The site on the sulfurtransferase complex subunit TusB, from a Xanthomonadales bacterium, poses a problem of mixed chemistry. Tryptophans and aliphatic side chains lie among arginines and acidic groups, so a binder must cover greasy surface without leaving buried charges unpaired. The binder here is a nanobody, numbered sequentially along its chain, as is the target. All structures and outcomes below are model predictions, not experimental results.

Target sequence: MSALHHVSVGPTAREHWAQLELALGEGDVLVLLDGATADLAAIAAWKRSLALELRCVIPQIALLAGLAVPPAIEVIDDRHWWRLIASHEILLEWN

Starting nanobody: QVQLQESGGGLVQPGGSLRLSCSASGSIFLIIIMGWYRQALGKQRELVANIYIDGGTDYIDSVKGRFTISRDNAKNMVYLQMNSLKPEDTAVYFCNAVDIDLRRLSNIGRYWGQGTQVTVSS

Here is the predicted structure of the unmutated complex.
Amino acid sequence: MSALHHVSVGPTAREHWAQLELALGEGDVLVLLDGATADLAAIAAWKRSLALELRCVIPQIALLAGLAVPPAIEVIDDRHWWRLIASHEILLEWN
Amino acid sequence: QVQLQESGGGLVQPGGSLRLSCSASGSIFLIIIMGWYRQALGKQRELVANIYIDGGTDYIDSVKGRFTISRDNAKNMVYLQMNSLKPEDTAVYFCNAVDIDLRRLSNIGRYWGQGTQVTVSS
């Protein structure tokens, strides 16, 4: 059973990211929100270093104008985000 | 916290109709999803229908064409019109809502009502 993670802090919040890594399972989805959008390049590099299949997504409502989104991160529309919330029984928050 | 209150359940004959209502109250930011789930005796709770803040809907196959979900965003109400009811629709029906804080998108709440019984029997 995959989990949906809402992540509002970037990798420089080392304690939160260490705990996130311990909680990750195969096929989990990371939704990048709020402060996590400050360094998508760092998150993309981190994702490429994992030996784990993981989706990293950013909903359109969270995407600041002009922000470059690396290929490892998917932009999804808001309805897709809402469907992810509705379809995942396990919701985790990393603030 | 968001509190959900269901109403409109009852006893109805096969082929009959019922309309369920659910109101959301309390400390509400923005309810992006409202939905109905049901749980029959001895079974797992299953989705029936969801409606999103933009009006989009999802239904399970067994209710398509018979049930219609709708919402009043201004009143934070959701409705389930249930037509052509069958004995298989007998269950406790639960209202569900997902509330988000636009100022901090990671602040997400998922809430449930206490349920309303629907019984389809002759």

Each mutant is made from, and compared with, the parent, meaning the best nanobody so far.

D58 in CDR2 forms a salt bridge with target R83, and I108 in CDR3 rests against target H6. Would D58W with I108A change predicted binding?

Prediction: Yes, it is far weaker. The model finds no reliable placement for the mutant. Losing a charge pair and shrinking a hydrophobic side chain could each contribute.

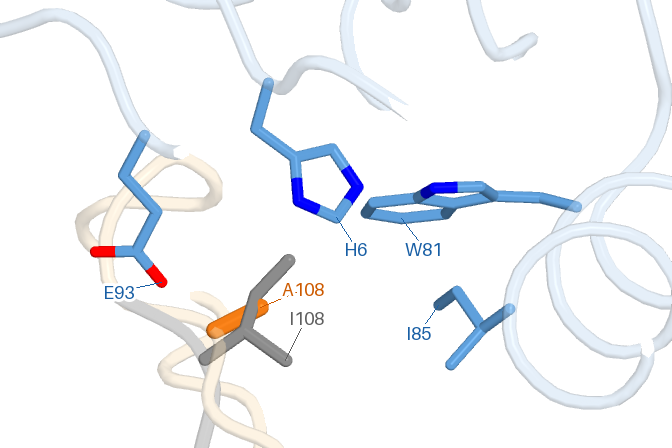
I108A near target H6, W81, I85 and E93, with the old side chain gray, the new one orange and target residues blue. Only one of the repeated predictions is pictured each time, with dashes for its possible hydrogen bonds; some don't hold up in repeat predictions, and the text doesn't count them.

Y52 in CDR2 lies against target R79, W82 and R83. Does predicted binding rise after Y52N?

Prediction: No, it falls steeply, and the complex becomes uncertain. A small amide probably cannot replace the broad ring that tyrosine offers to tryptophan and arginine.

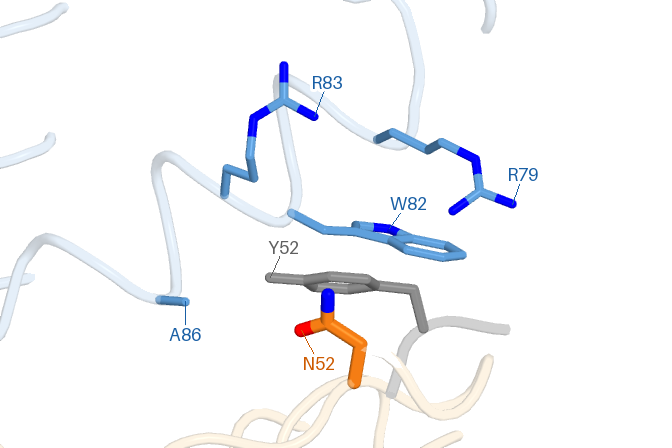
Y52N beside target R79, W82, R83 and A86.

G56 in CDR2 only grazes target R79. In the model, does G56Y tighten or loosen the complex?

Prediction: It tightens the complex, and this mutant becomes the parent. Y56 lies against target R79 and R83, while binder Y52 gives up its contact with the former. The ring likely supplies a flat surface for the arginines where glycine offers no side chain.

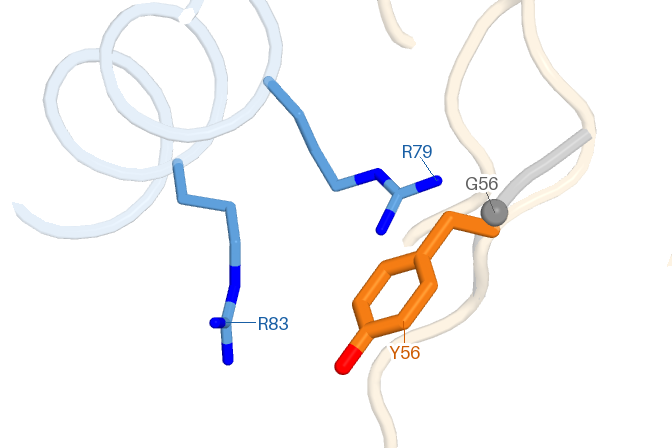
G56Y beside target R79 and R83.

I28 in CDR1 makes no lasting target contact, and I108 touches target H6. Claim: the I28E, I108V mutant is a better predicted binder than the parent. Agree or disagree?

Prediction: Agree, it binds better, and both mutations carry forward. E28 stays out of contact, while V108 meets target H6 and I85. Binder S106 gains packing and a hydrogen bond with target E93, and binder R110 bonds to the backbone of target E89. The smaller valine may let CDR3 settle closer, though neither mutation is tested alone.

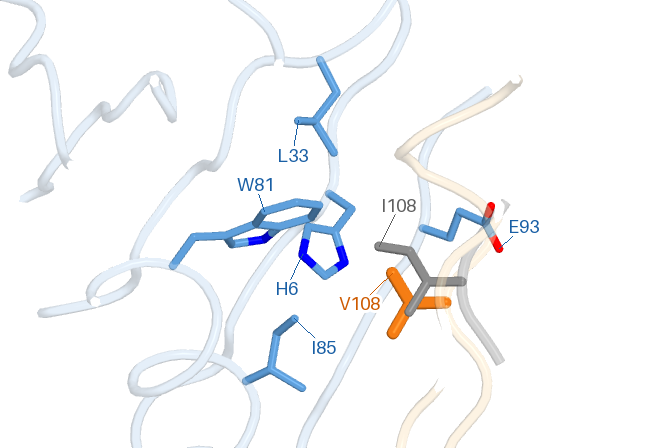
I108V among target H6, L33, W81, I85 and E93.

In CDR3, L102 brushes target I61, while R110 touches target L91 and hydrogen-bonds to the backbone of target I85, H88 and E89. Would L102I with R110Y alter modelled binding?

Prediction: Yes, it is much weaker. I102 makes no stable contact, and Y110 meets target I85 and L91 without the backbone bonds. Binder S106 also loses target E93, and binder V108 loses target I85. Tyrosine probably cannot mimic arginine's array of hydrogen-bond donors, although L102I may share the blame.

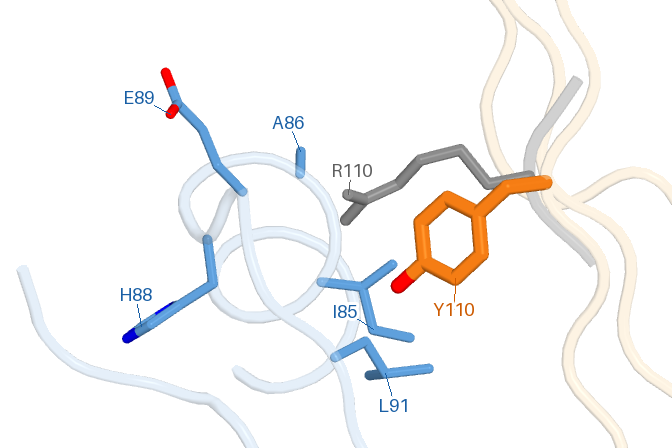
R110Y near target I85, A86, H88, E89 and L91.

In CDR3, I100 leans on target W81, and S106 hydrogen-bonds to target S8, D34, E93 and N95. Does computed binding rise after I100F with S106Y?

Prediction: No, it falls sharply. F100 reaches target W81, W82 and I85, but Y106 merely rests on target N95, and binder L105 loses its hold on target D34 and I61. The added hydrophobic contact apparently cannot repay the lost polar network.

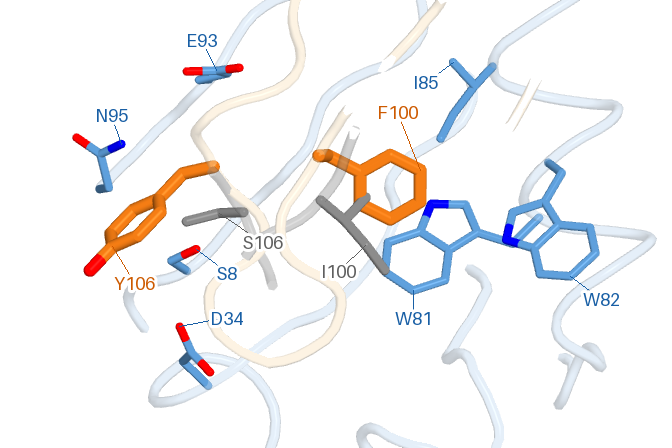
S106Y and I100F with target S8, D34, W81, W82, I85, E93 and N95.

Besides its side-chain bonds, binder S106 makes a backbone hydrogen bond to target D34. Does S106P tighten or loosen the modelled complex?

Prediction: It loosens the complex greatly. P106 touches target L33 but makes none of serine's hydrogen bonds, and binder I53 and D54 slip off target W82. Proline has neither a hydroxyl nor a backbone NH, which likely makes it a poor partner for this acidic patch.

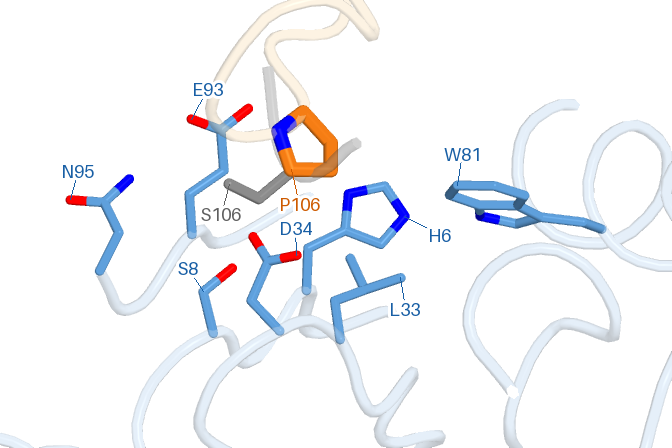
S106P among target H6, S8, L33, D34, W81, E93 and N95.

Binder L102 skims target I61, and R110 holds the target backbone at I85, H88 and E89. Claim: L102I with R110L makes a better predicted binder. Agree or disagree?

Prediction: Disagree; it binds far worse. Neither new residue keeps a steady contact, and binder V108 leaves target I85. Leucine's side chain cannot donate hydrogen bonds, a plausible cause, though L102I again clouds the comparison.

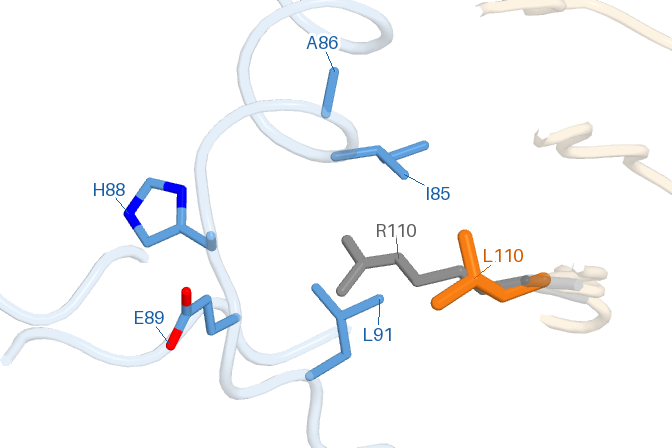
R110L near target I85, A86, H88, E89 and L91.

L105 in CDR3 nestles among target L33, I61, A62 and W81, with a backbone hydrogen bond to target D34. Binder R110 bonds to the target backbone. Would L105P with R110Q make any difference to predicted binding?

Prediction: Yes, it is far weaker, with no trustworthy bound structure. Proline may distort the loop, and glutamine is shorter than arginine and uncharged, but their effects cannot be separated.

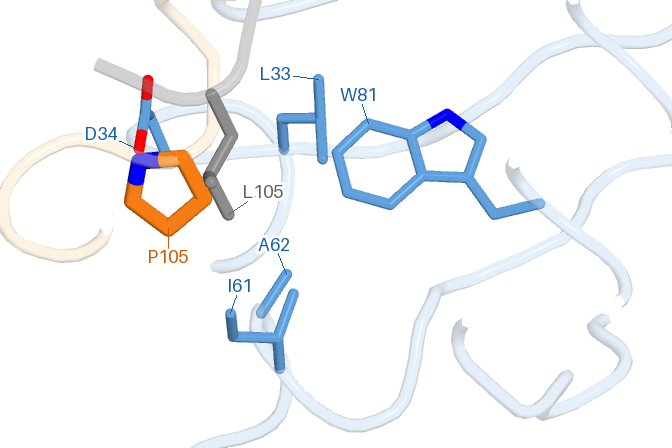
L105P among target L33, D34, I61, A62 and W81.

Binder Y56 covers target R79 and R83, while S106 bonds to the polar patch around target D34 and E93. Does modelled binding rise after Y56R with S106Y?

Prediction: No, it drops a long way. R56 still touches target R79, but puts like charges together. Y106 lies against target S8 and N95 without serine's hydrogen bonds. Repulsion and a bulky ring in a small residue's place are both plausible costs.

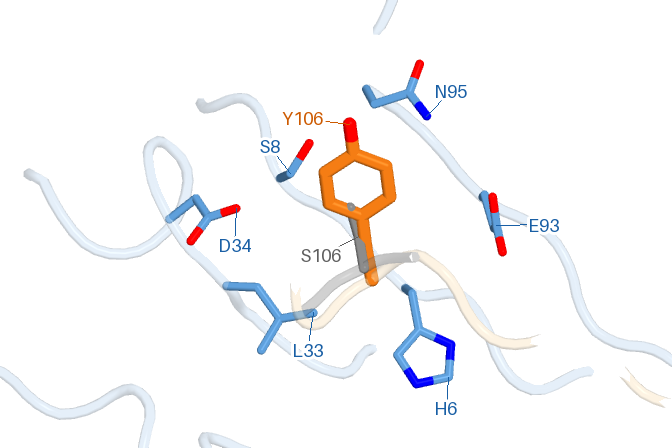
S106Y among target H6, S8, L33, D34, E93 and N95.

I33 in CDR1 contacts target W82 and I85, and L105 occupies the hydrophobic patch around target I61. In the model, does I33L with L105N tighten or loosen the complex?

Prediction: It loosens the complex severely, leaving the new contacts unknown. Polar asparagine probably suits the greasy patch poorly, though the altered branching at binder position 33 may also matter.

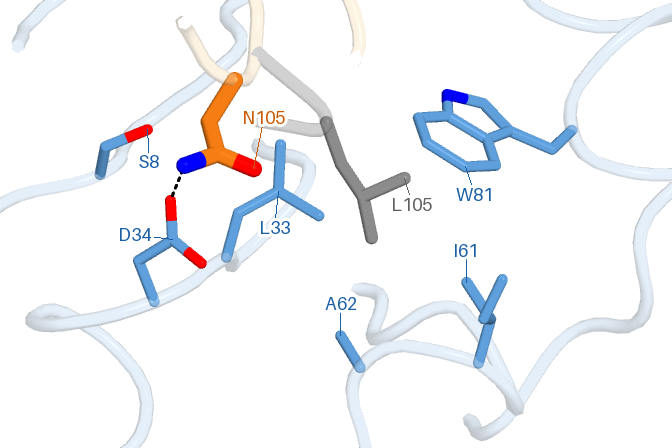
L105N among target S8, L33, D34, I61, A62 and W81.

Binder L105 sits against target L33, I61, A62 and W81, and R110 bonds to the backbone near target L91. Claim: the L105F, R110Y mutant is expected to bind better than the parent. Agree or disagree?

Prediction: Disagree; it binds much worse, and the model cannot place it with confidence. Phenylalanine is hydrophobic but may be too bulky. However, R110Y also appears in an earlier poor mutant and could explain the loss by itself.

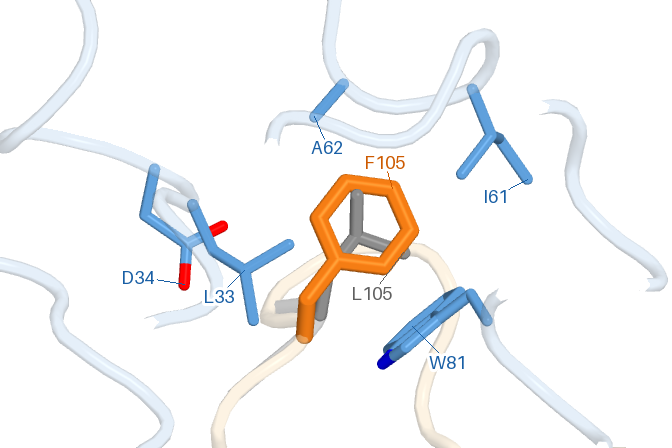
L105F, laid onto the parent's pose, with target L33, D34, I61, A62 and W81.

I32 in CDR1 touches target W82, Y52 touches target W82 and R83, and V98 in CDR3 touches target I85. Would I32G, Y52H and V98F together change computed binding?

Prediction: Yes, it is far weaker, and no dependable arrangement emerges. The mutations may uncover target W82 while crowding target I85, but none can be singled out.

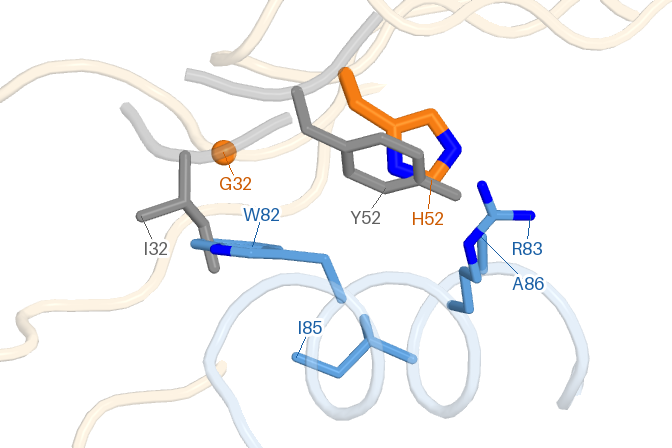
Y52H and I32G near target W82, R83, I85 and A86.

L30 in CDR1 and G109 in CDR3 have no lasting target contacts, and L102 just reaches target I61. Does predicted binding rise after L30I, L102P and G109R?

Prediction: Yes, it rises, and all three pass into the new parent. None of the new residues steadily touches the target. Binder S106 gains contact with target H6 but loses its bond to target N95, and binder L105 leaves target W81. These shifts do not explain the gain; a change in loop shape or stiffness is one possibility.

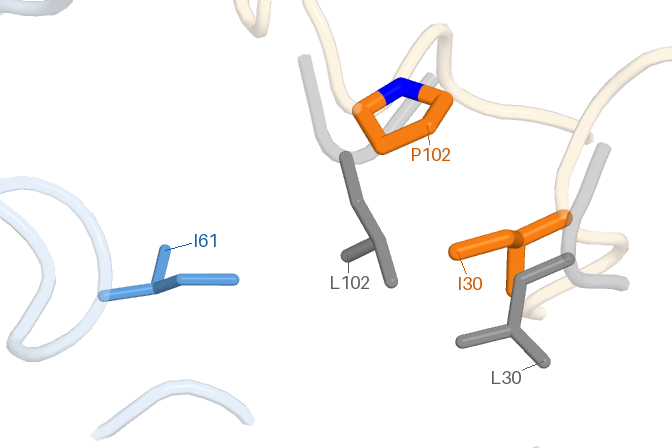
L102P and L30I, shown with target I61.

Binder I100 rests on target W81. Does I100Y tighten or loosen the computed complex?

Prediction: It loosens the complex. Y100 makes only glancing contact with target I61 and W81, suggesting that the longer, more polar side chain fits less snugly than isoleucine.

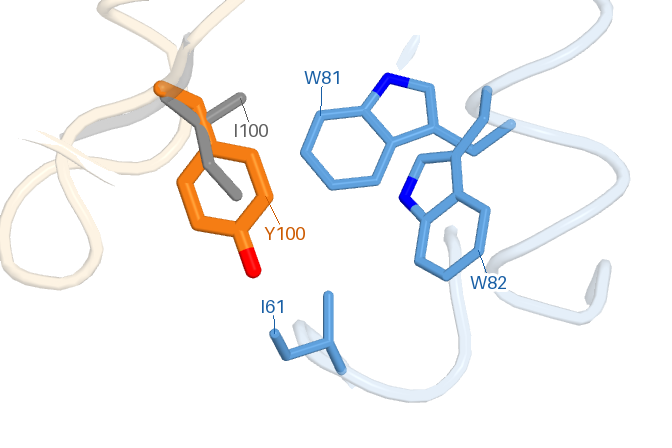
I100Y near target I61, W81 and W82.

Binder Y56 lies against target R79 and R83, and V108 against target H6 and I85. Claim: restoring the starting residues through Y56G and V108I gives a better predicted binder. Agree or disagree?

Prediction: Disagree; it binds far worse. G56 scarcely reaches target R79. I108 adds contact with target W81, yet binder R104 loses a salt bridge to target E93, and binder L105 its backbone bond to target D34. Both the missing ring and a displaced CDR3 could contribute.

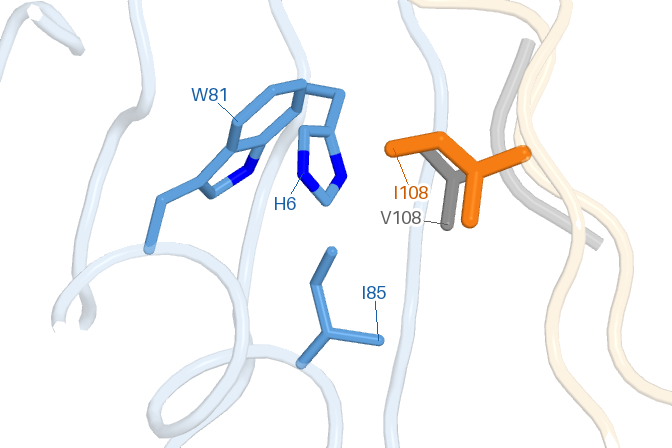
V108I beside target H6, W81 and I85.

Binder Y56 contacts target R79 and R83, while R110 bonds to the backbone of target I85, H88 and E89. Would Y56F with R110T affect modelled binding?

Prediction: Yes, it is weaker. F56 keeps both arginine contacts, whereas T110 only brushes target L91, and binder R104 loses its salt bridge. Threonine is probably too short to reach the target backbone.

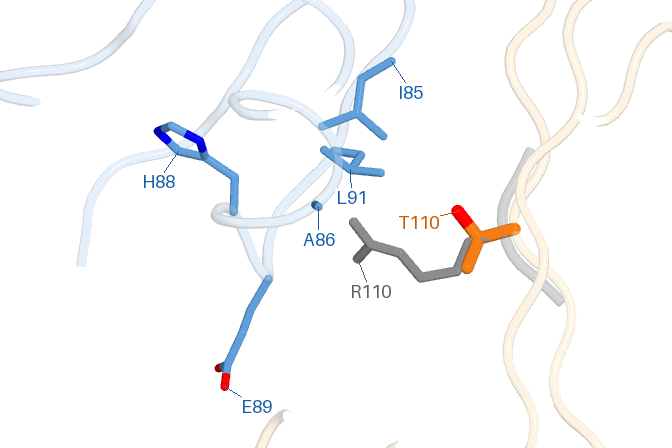
R110T near target I85, A86, H88, E89 and L91.

The parent still holds Y56 against target R79 and R83. Does predicted binding rise after Y56F alone?

Prediction: No, it stays about level, and the parent keeps tyrosine. F56 touches the same arginines, so the ring seems to matter and the hydroxyl does not. This also points to R110T as the cause of the previous loss.

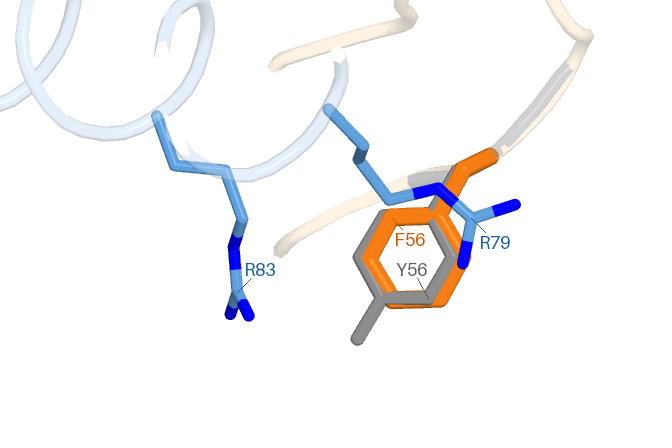
Y56F beside target R79 and R83.

In CDR2, I53 and D54 both touch target W82, and D54 forms a salt bridge with target R79. In the model, does I53V with D54P tighten or loosen the complex?

Prediction: It loosens the complex greatly. V53 makes a backbone hydrogen bond to target W82, but P54 has no stable contact, and binder L105 and S106 lose their backbone bonds to target D34. Removing the charge pair and constraining CDR2 may shift the whole nanobody.

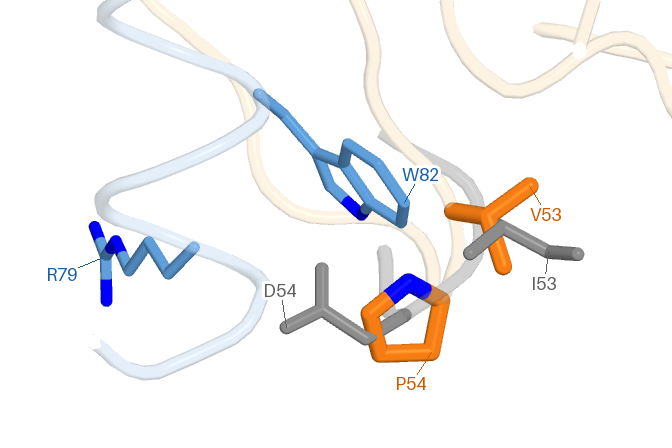
I53V and D54P beside target R79 and W82.

The best design carries I28E, L30I, G56Y, L102P, I108V and G109R. It is predicted to bind far better than the start, with a confidently modelled interface.

Final nanobody: QVQLQESGGGLVQPGGSLRLSCSASGSEFIIIIMGWYRQALGKQRELVANIYIDGYTDYIDSVKGRFTISRDNAKNMVYLQMNSLKPEDTAVYFCNAVDIDPRRLSNVRRYWGQGTQVTVSS

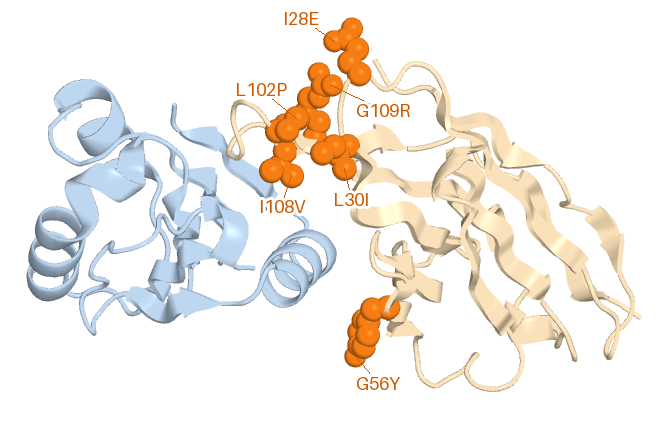
The final complex, with the target pale blue, the binder pale orange and side chains that differ from the start as orange spheres.

The predictions favor a binder that covers target W81, W82 and I85 with aliphatic side chains, here I32, I33, I53, V98, I100 and V108. Around target R79 and R83, they favor aromatic rings, with tyrosine at binder position 52 and tyrosine or phenylalanine at 56, alongside salt bridges from binder D54 and D58.

In CDR3, the favored design has leucine at 105 for the hydrophobic patch at target L33, I61 and A62, a small hydrogen-bonding serine at 106 for target D34 and E93, and arginine at 110 for the target backbone.

The clearest changes to avoid, each modelled alone, are asparagine at binder position 52, tyrosine at 100 and proline at 106. Combined mutations also argue against replacing binder L105 or R110, removing either CDR2 acid, or placing a positive charge beside target R79.